# Mutating a minibinder against ribosomal silencing factor RsfS

The target is the bacterial ribosomal silencing factor RsfS.

Target sequence: MKLAKQVSQLLFEKKAEDVVLANLDGLTSVTDYFVICTCTSDLHSRAVADHVVDELAKSGIHPHHKEGYNSMKWILIDFVDVIVHVFQKEAREYYDLERLWGDAKFMRMRDEALSRN

Starting binder sequence: PSKKEKKEILLDVRTEVIGLLISVNALRNSPEEGREEIKEMIKEVYEDAGLEVSEEELDELMKLVDEDPDEAIENIREFFEELKEMLQ

Co-folded model of the target and the binder:
């Protein structure tokens, strides 16, 4: 939970959109959370993915695995308990993770820096 | 393989299984678009699990993926659960 929220704020720092946290705990044996976002270009998705990796590395947190699929239209970063999915918009719609895990709790995240008033 | 090596195998295969499940599910939206990538993902799952897959078995798996993606998804989940049992 804490790592997933930290990742979501890092995604917002680089202007990722449609940031969603999926709570998969109890539904699958593969991971506890997905953090899912949408980016606008190859350069944007790479910048977002690199930012997450670089900032977490400062805290000693490193991904177990990082993959690019669909000509990098989908980047997967595996922190074991949390899987980060960086999609370009068409890929976000094509893979439709909400359909595959329809029983999961999906929470739309907010940029906490913008929410402070 | 050692206990540490078994854990690393499971983590590698787990990442590939996540990608495979998502990719198979996506075929409902455009059946031709992801098919070749799925075939390669299946081969990588078997290879990293230390298992062999024949071309005939691979063709049968791809036929199931094409014809009944919900069943294919369930079989992939069951495969990973069985692998976890074997390596513990």
């Amino acid at each position: 939970m804490k790592l997933a929220k930290q990742v979501s704020q890092l995604l917002f720092e680089k202007k990722a959109e449609d940031v969603v946290l999926a709570n998969l705990d109890g539904l699958t044996s593969v991971t506890d959370y997905f953090v899912i976002c949408t980016c606008t270009s190859d350069l944007h998705s790479r910048a977002v993915a690199d930012h997450v990796v670089d900032e977490l590395a400062k805290s000693g947190i490193h991904p177990h695995h990082k993959e690019g699929y669909n000509s990098m239209k989908w980047i997967l970063i595996d922190f074991v308990d949390v899987i980060v999915h960086v999609f370009q918009k068409e890929a976000r719609e094509y893979y439709d993770l909400e359909r595959l895990w329809g029983d999961a709790k999906f929470m739309r995240m907010r940029d906490e820096a913008l929410s402070r008033n | 393989p050692s206990k540490k090596e078994k854990k690393e195998i499971l983590l590698d295969v787990r990442t590939e299984v996540i990608g495979l499940l998502i990719s198979v599910n996506a075929l409902r939206n455009s059946p031709e678009e992801g098919r070749e990538e799925i075939k390669e993902m299946i081969k990588e799952v078997y290879e990293d699990a230390g298992l062999e897959v024949s071309e005939e078995e691979l063709d049968e798996l791809m036929k199931l993926v094409d014809e009944d993606p919900d069943e294919a998804i369930e079989n992939i989940r069951e495969f990973f659960e069985e692998l976890k049992e074997m390596l513990q």

All structures here are computed, so every effect on binding is a prediction rather than a measurement.

Round 1. R14K+L21I alters the binder's first helix. R14 forms a salt bridge with target D78 and hydrogen bonds to the V30 and V80 backbones; L21 grazes target L100. Predicted affinity comes out about even with the starting design, which remains the running best. K14 keeps the bridge but loses the V30 hydrogen bond, while I21 packs against L100, perhaps compensating.

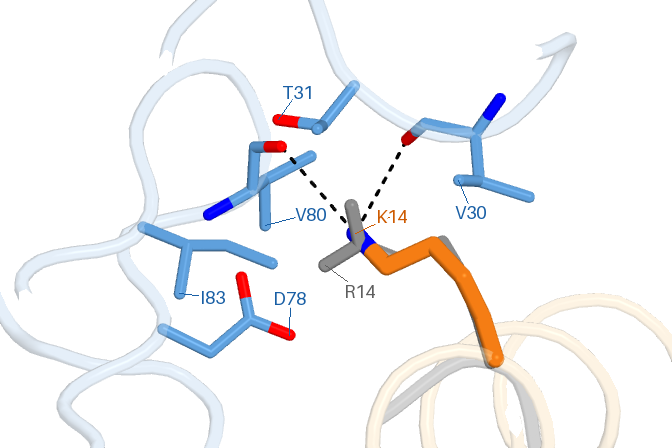
R14K near target V30, D78 and V80, with the old side chain gray, the new one orange and target residues blue. In every panel, a dashed line is a polar contact in that particular model; some don't hold up in repeat predictions, and the text doesn't count them.

Round 2. T15S trims a threonine that touches target H65 and hydrogen bonds to D78. The modeled interaction is preserved, and the running best stands. Serine keeps both contacts, suggesting that the hydroxyl matters more than the methyl group.

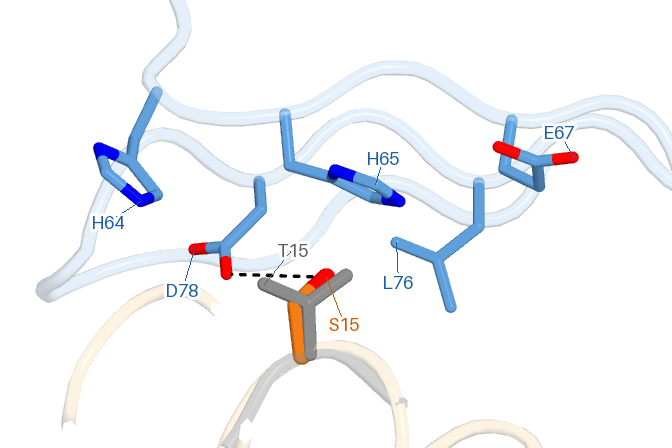
T15S beside target H65, L76 and D78.

Round 3. A26G+M41Q changes an alanine lying against target Y94 and Y95 and a methionine against target Y69. Predicted affinity increases, making this the running best. The G26 backbone hydrogen bonds to Y94, Q41 still meets Y69, and binder N25 gains hydrogen bonds to the target backbone at Y95 and D96. Losing the methyl may let the helix settle closer, although neither mutation is tested alone.

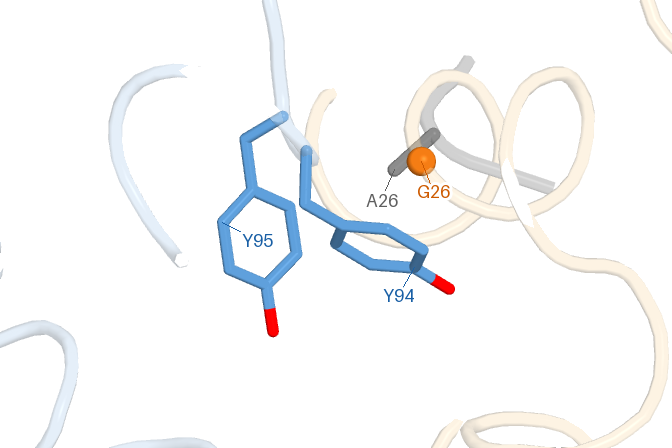
A26G beside target Y94 and Y95.

Round 4. I22T replaces an isoleucine nestled among target W74, Y95, L97, L100 and W101. The complex shows essentially unchanged binding in the model, and the mutation is set aside. T22 gives up L100 and W101, but binder L21 takes up both, which may offset the loss.

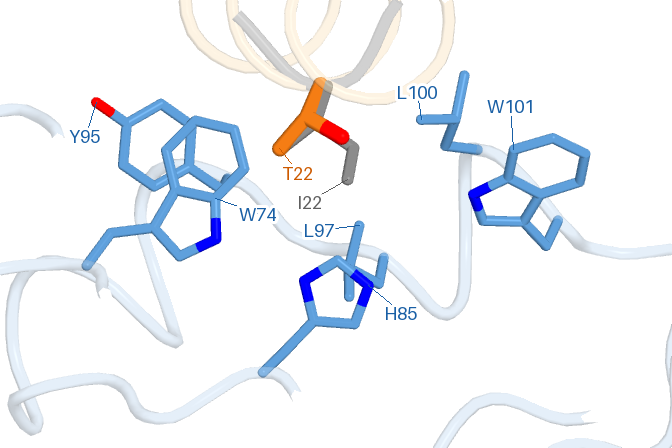
I22T among target W74, Y95, L97, L100 and W101.

Round 5. L21W enlarges a leucine that just reaches target L100 and W101. Its predicted affinity falls far behind the running best. W21 meets target V30 and W101, but binder T15, I22 and N29 each lose packing, suggesting that the bulky ring displaces the helix.

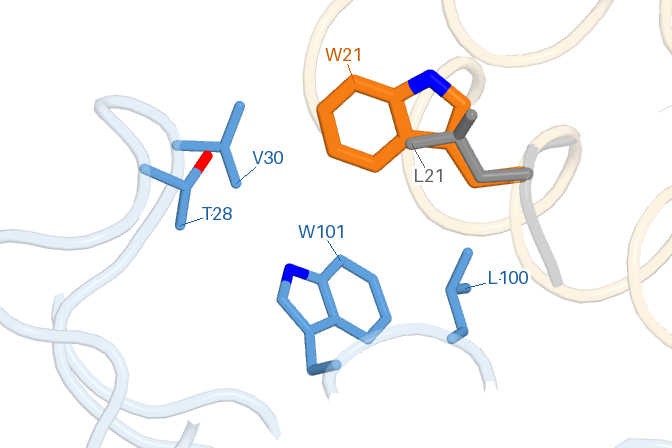
L21W near target V30, L100 and W101.

Round 6. I22T+L27A revisits the isoleucine in the hydrophobic patch around target W74 and shortens a leucine that brushes target Y94. The predicted interaction strengthens, and both mutations carry forward. Binder L21 again takes over target L100 and W101, while A27 remains marginal. Since I22T alone is neutral, L27A appears necessary for the gain, though the contacts do not explain why.

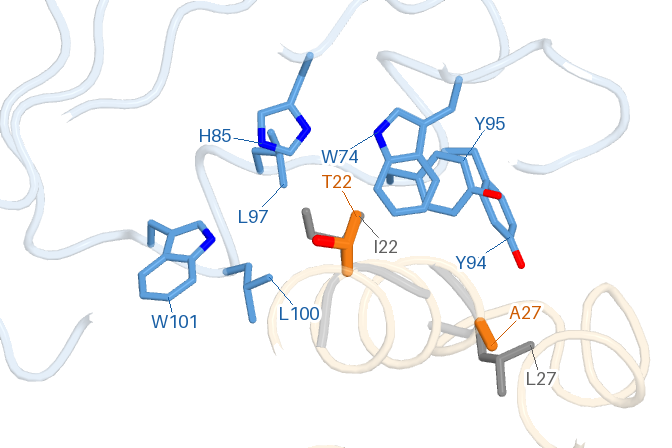
I22T+L27A with target W74, Y94, Y95 and L97.

Round 7. E8D+E81D shortens two glutamates that skim target H64 and T28, respectively. Computed affinity roughly matches the running best, which is retained. Neither aspartate holds a steady contact, so these peripheral positions probably contribute little here.

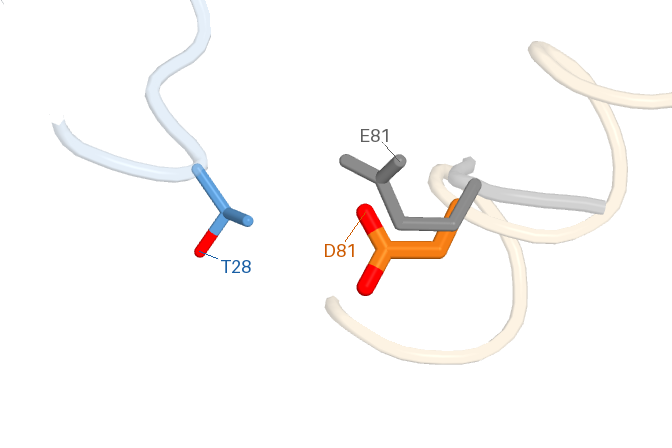
E81D near target T28.

Round 8. T15N+N25L replaces two polar residues. T15 touches target H65 and hydrogen bonds to D78; N25 bonds to the target backbone at Y95 and D96 and rests on L100. Predicted binding is severely impaired, and the pair is dropped. The variant cannot be placed reliably, so its contacts are unknown. Leucine cannot supply the side-chain hydrogen bonds of N25, but either mutation could be responsible.

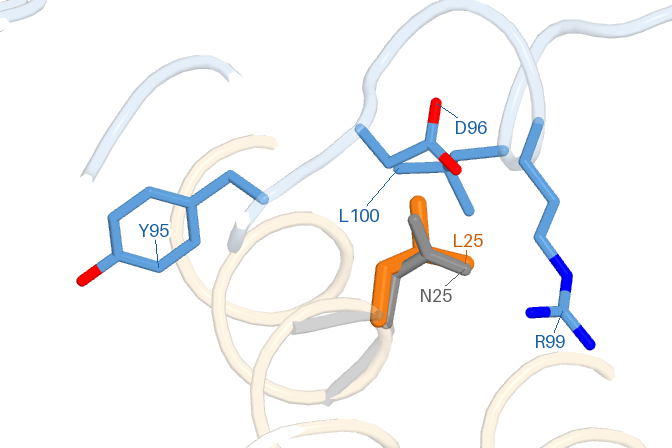
N25L laid onto the earlier design's pose, near target Y95, D96 and L100.

Round 9. T22L+G26F enlarges T22, which contacts target W74, Y95 and L97, and G26, whose backbone bonds to target Y94. Predicted affinity comes out behind the running best. L22 adds target L100 and W101, and F26 packs against Y94 and Y95, but the backbone hydrogen bonds from binder positions 26 and 33 to Y94 disappear. The extra packing may come at the cost of a close backbone approach.

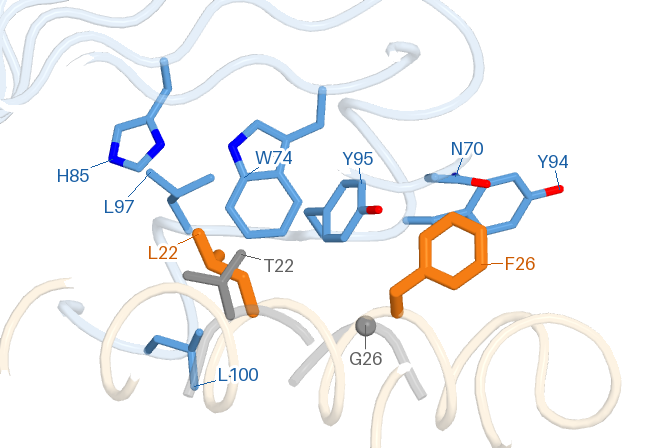
T22L+G26F among target W74, Y94, Y95 and L97.

Round 10. E8N removes the charge from a residue at the fringe of target H64. The modeled interaction holds steady, so the running best stays. N8 is equally peripheral, suggesting that this charge matters little.

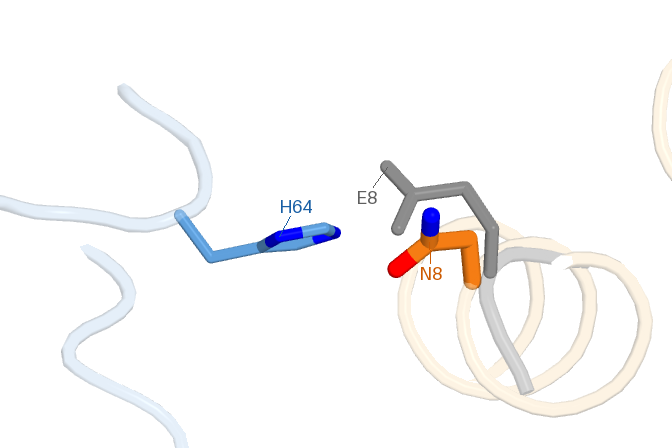
E8N beside target H64.

Round 11. G19Y+E33I changes a glycine in faint contact with target Y69 and W74, and a glutamate whose backbone bonds to target Y94. Predicted affinity drops sharply relative to the running best. I33 keeps the backbone bond, while Y19 presses against target E67, W74 and L76. Crowding at position 19 is plausible, though the loss of glutamate may also matter.

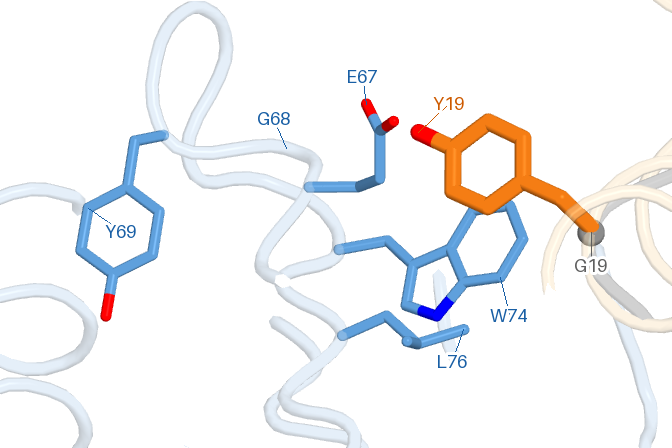
G19Y near target E67, Y69, W74 and L76.

Round 12. L11D puts a charge where leucine packs against target H64 and V80. The modeled complex shows impaired binding, and leucine stays. D11 keeps H64 but loses V80, and binder R14 loses its hydrogen bond to the V80 backbone. A short carboxylate probably suits this nonpolar contact poorly.

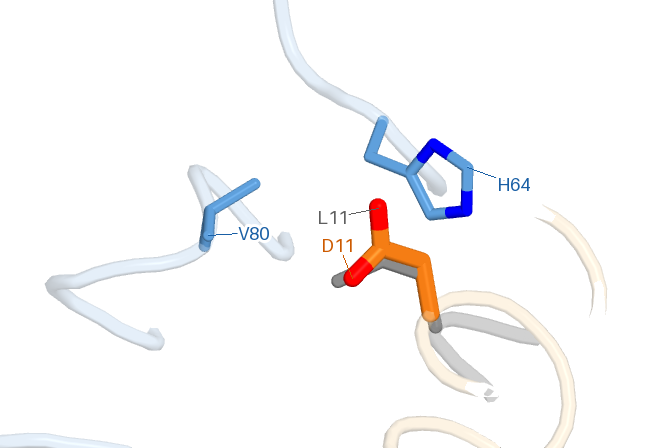
L11D beside target H64 and V80.

Round 13. L11M+G19K alters the same leucine on target H64 and V80, along with the glycine near target Y69 and W74. Computed affinity trails the running best. M11 retains both partners, and K19 gains a salt bridge with target E67, but binder R14 and I18 lose target I83 and F34, respectively. As in round 11, a long side chain at position 19 may disturb the fit, although its effect is not isolated.

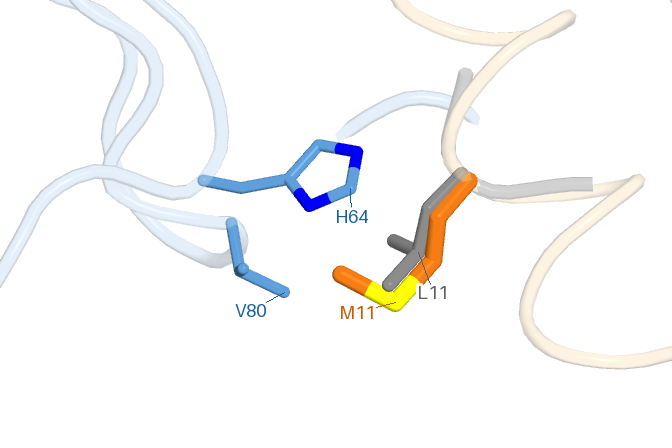
L11M beside target H64 and V80.

Round 14. G26Y+K84Q replaces the glycine bonded to target Y94 and a lysine with no stable target contact in the running best. The predicted interaction weakens greatly, and neither mutation is kept. Q84 hydrogen bonds to target S29, and Y26 lies against Y94 and Y95. The backbone bonds to Y94 vanish as in round 9, again suggesting that a ring at position 26 obstructs the approach.

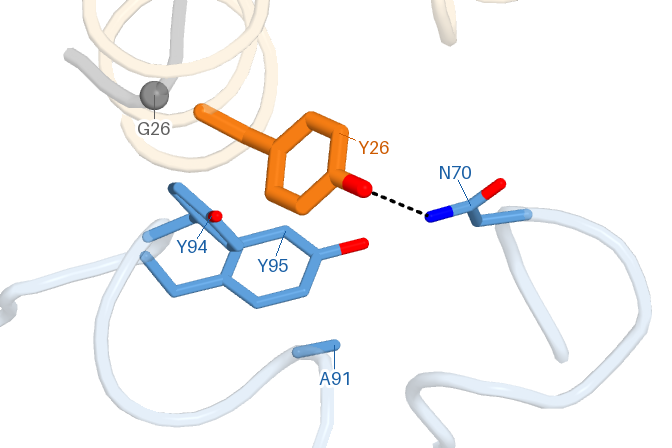
G26Y near target N70, Y94 and Y95.

Round 15. R14W+N25M removes the arginine that engages target D78, V30, V80 and I83, and the asparagine bonded to target Y95 and D96. Expected affinity decreases steeply from the running best. No dependable bound arrangement emerges. Losing a salt bridge and hydrogen bonds to the target backbone is a likely cause, but the mutations' effects cannot be separated.

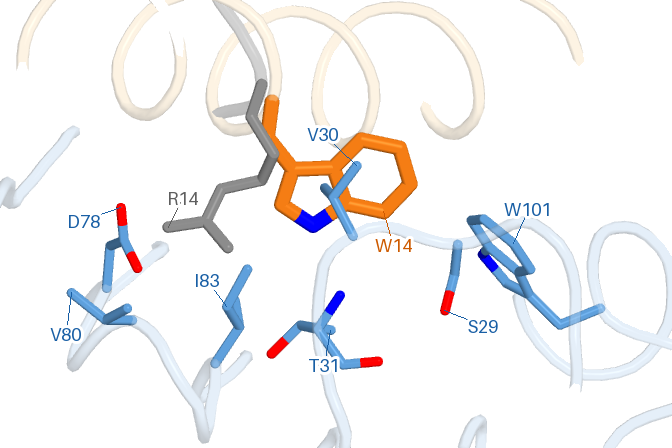
R14W laid onto the earlier design's pose, near target V30, D78, V80 and I83.

Round 16. L11D+R14K changes the leucine on target H64 and V80 and the arginine paired with target D78. The complex is predicted to bind less well, leaving the running best in place. D11 again loses V80, while K14 keeps the salt bridge but not the hydrogen bond to target V30. Given round 12, L11D could account for the decline.

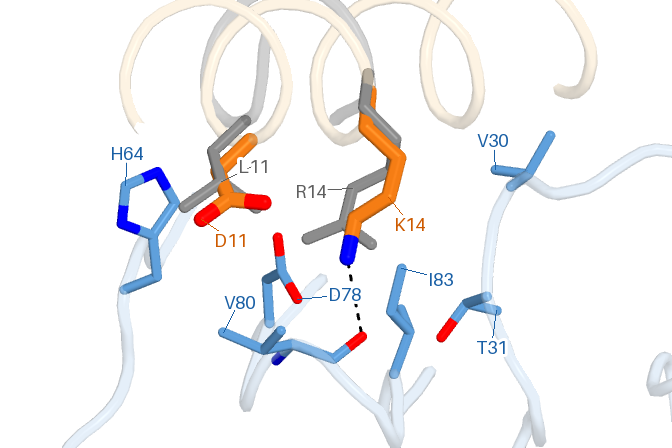
L11D+R14K with target V30, H64, D78 and V80.

Round 17. S23M lengthens a serine that scarcely reaches target W74 and Y95. Predicted affinity comes out ahead, and the variant becomes the running best. M23 packs against target Y69 and W74, binder E37 gains a hydrogen bond to target Y95, and binder T15 meets target L76. The flexible, nonpolar side chain probably fills space that serine leaves empty.

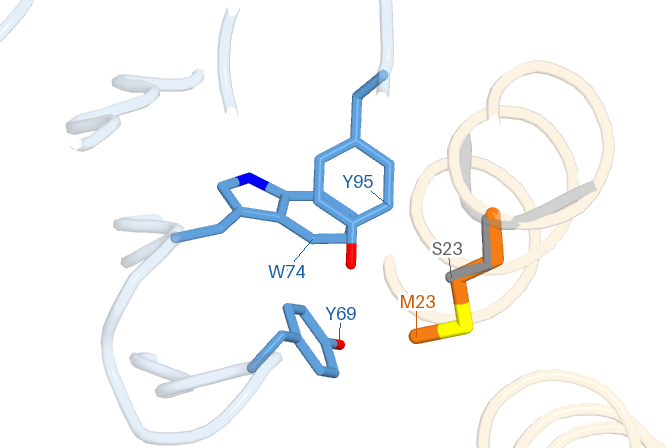
S23M beside target Y69, W74 and Y95.

The best design overall carries I22T+S23M+A26G+L27A+M41Q. It is predicted to bind far better than the starting design, and its interface is modeled with confidence.

Final binder sequence: PSKKEKKEILLDVRTEVIGLLTMVNGARNSPEEGREEIKEQIKEVYEDAGLEVSEEELDELMKLVDEDPDEAIENIREFFEELKEMLQ

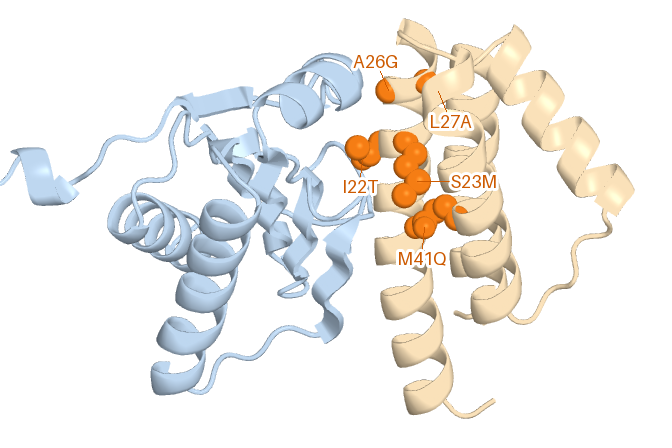
The final complex, with the target pale blue, the binder pale orange and side chains that differ from the start as orange spheres.

Against RsfS, the predictions favor a binder helix that combines polar anchors with well-fitted nonpolar packing. Binder R14 and T15 offer a positive charge and a hydroxyl to target D78, with lysine and serine tolerated in their respective places. The amide of binder N25 bonds to the target backbone at Y95 and D96. Nonpolar side chains suit binder position 11 against target V80, position 18 against V30 and F34, position 21 against L100 and W101, and position 23 against Y69 and W74. Binder position 22 accepts threonine or isoleucine, and the favored design keeps positions 19, 26 and 27 small.

The predictions disfavor aspartate at binder position 11 and tryptophan at 21. On the less direct evidence of paired mutations, they also disfavor long side chains at 19, aromatic rings at 26 and hydrophobic replacements for R14 or N25. Added contacts appear to help only when they leave the existing fit intact.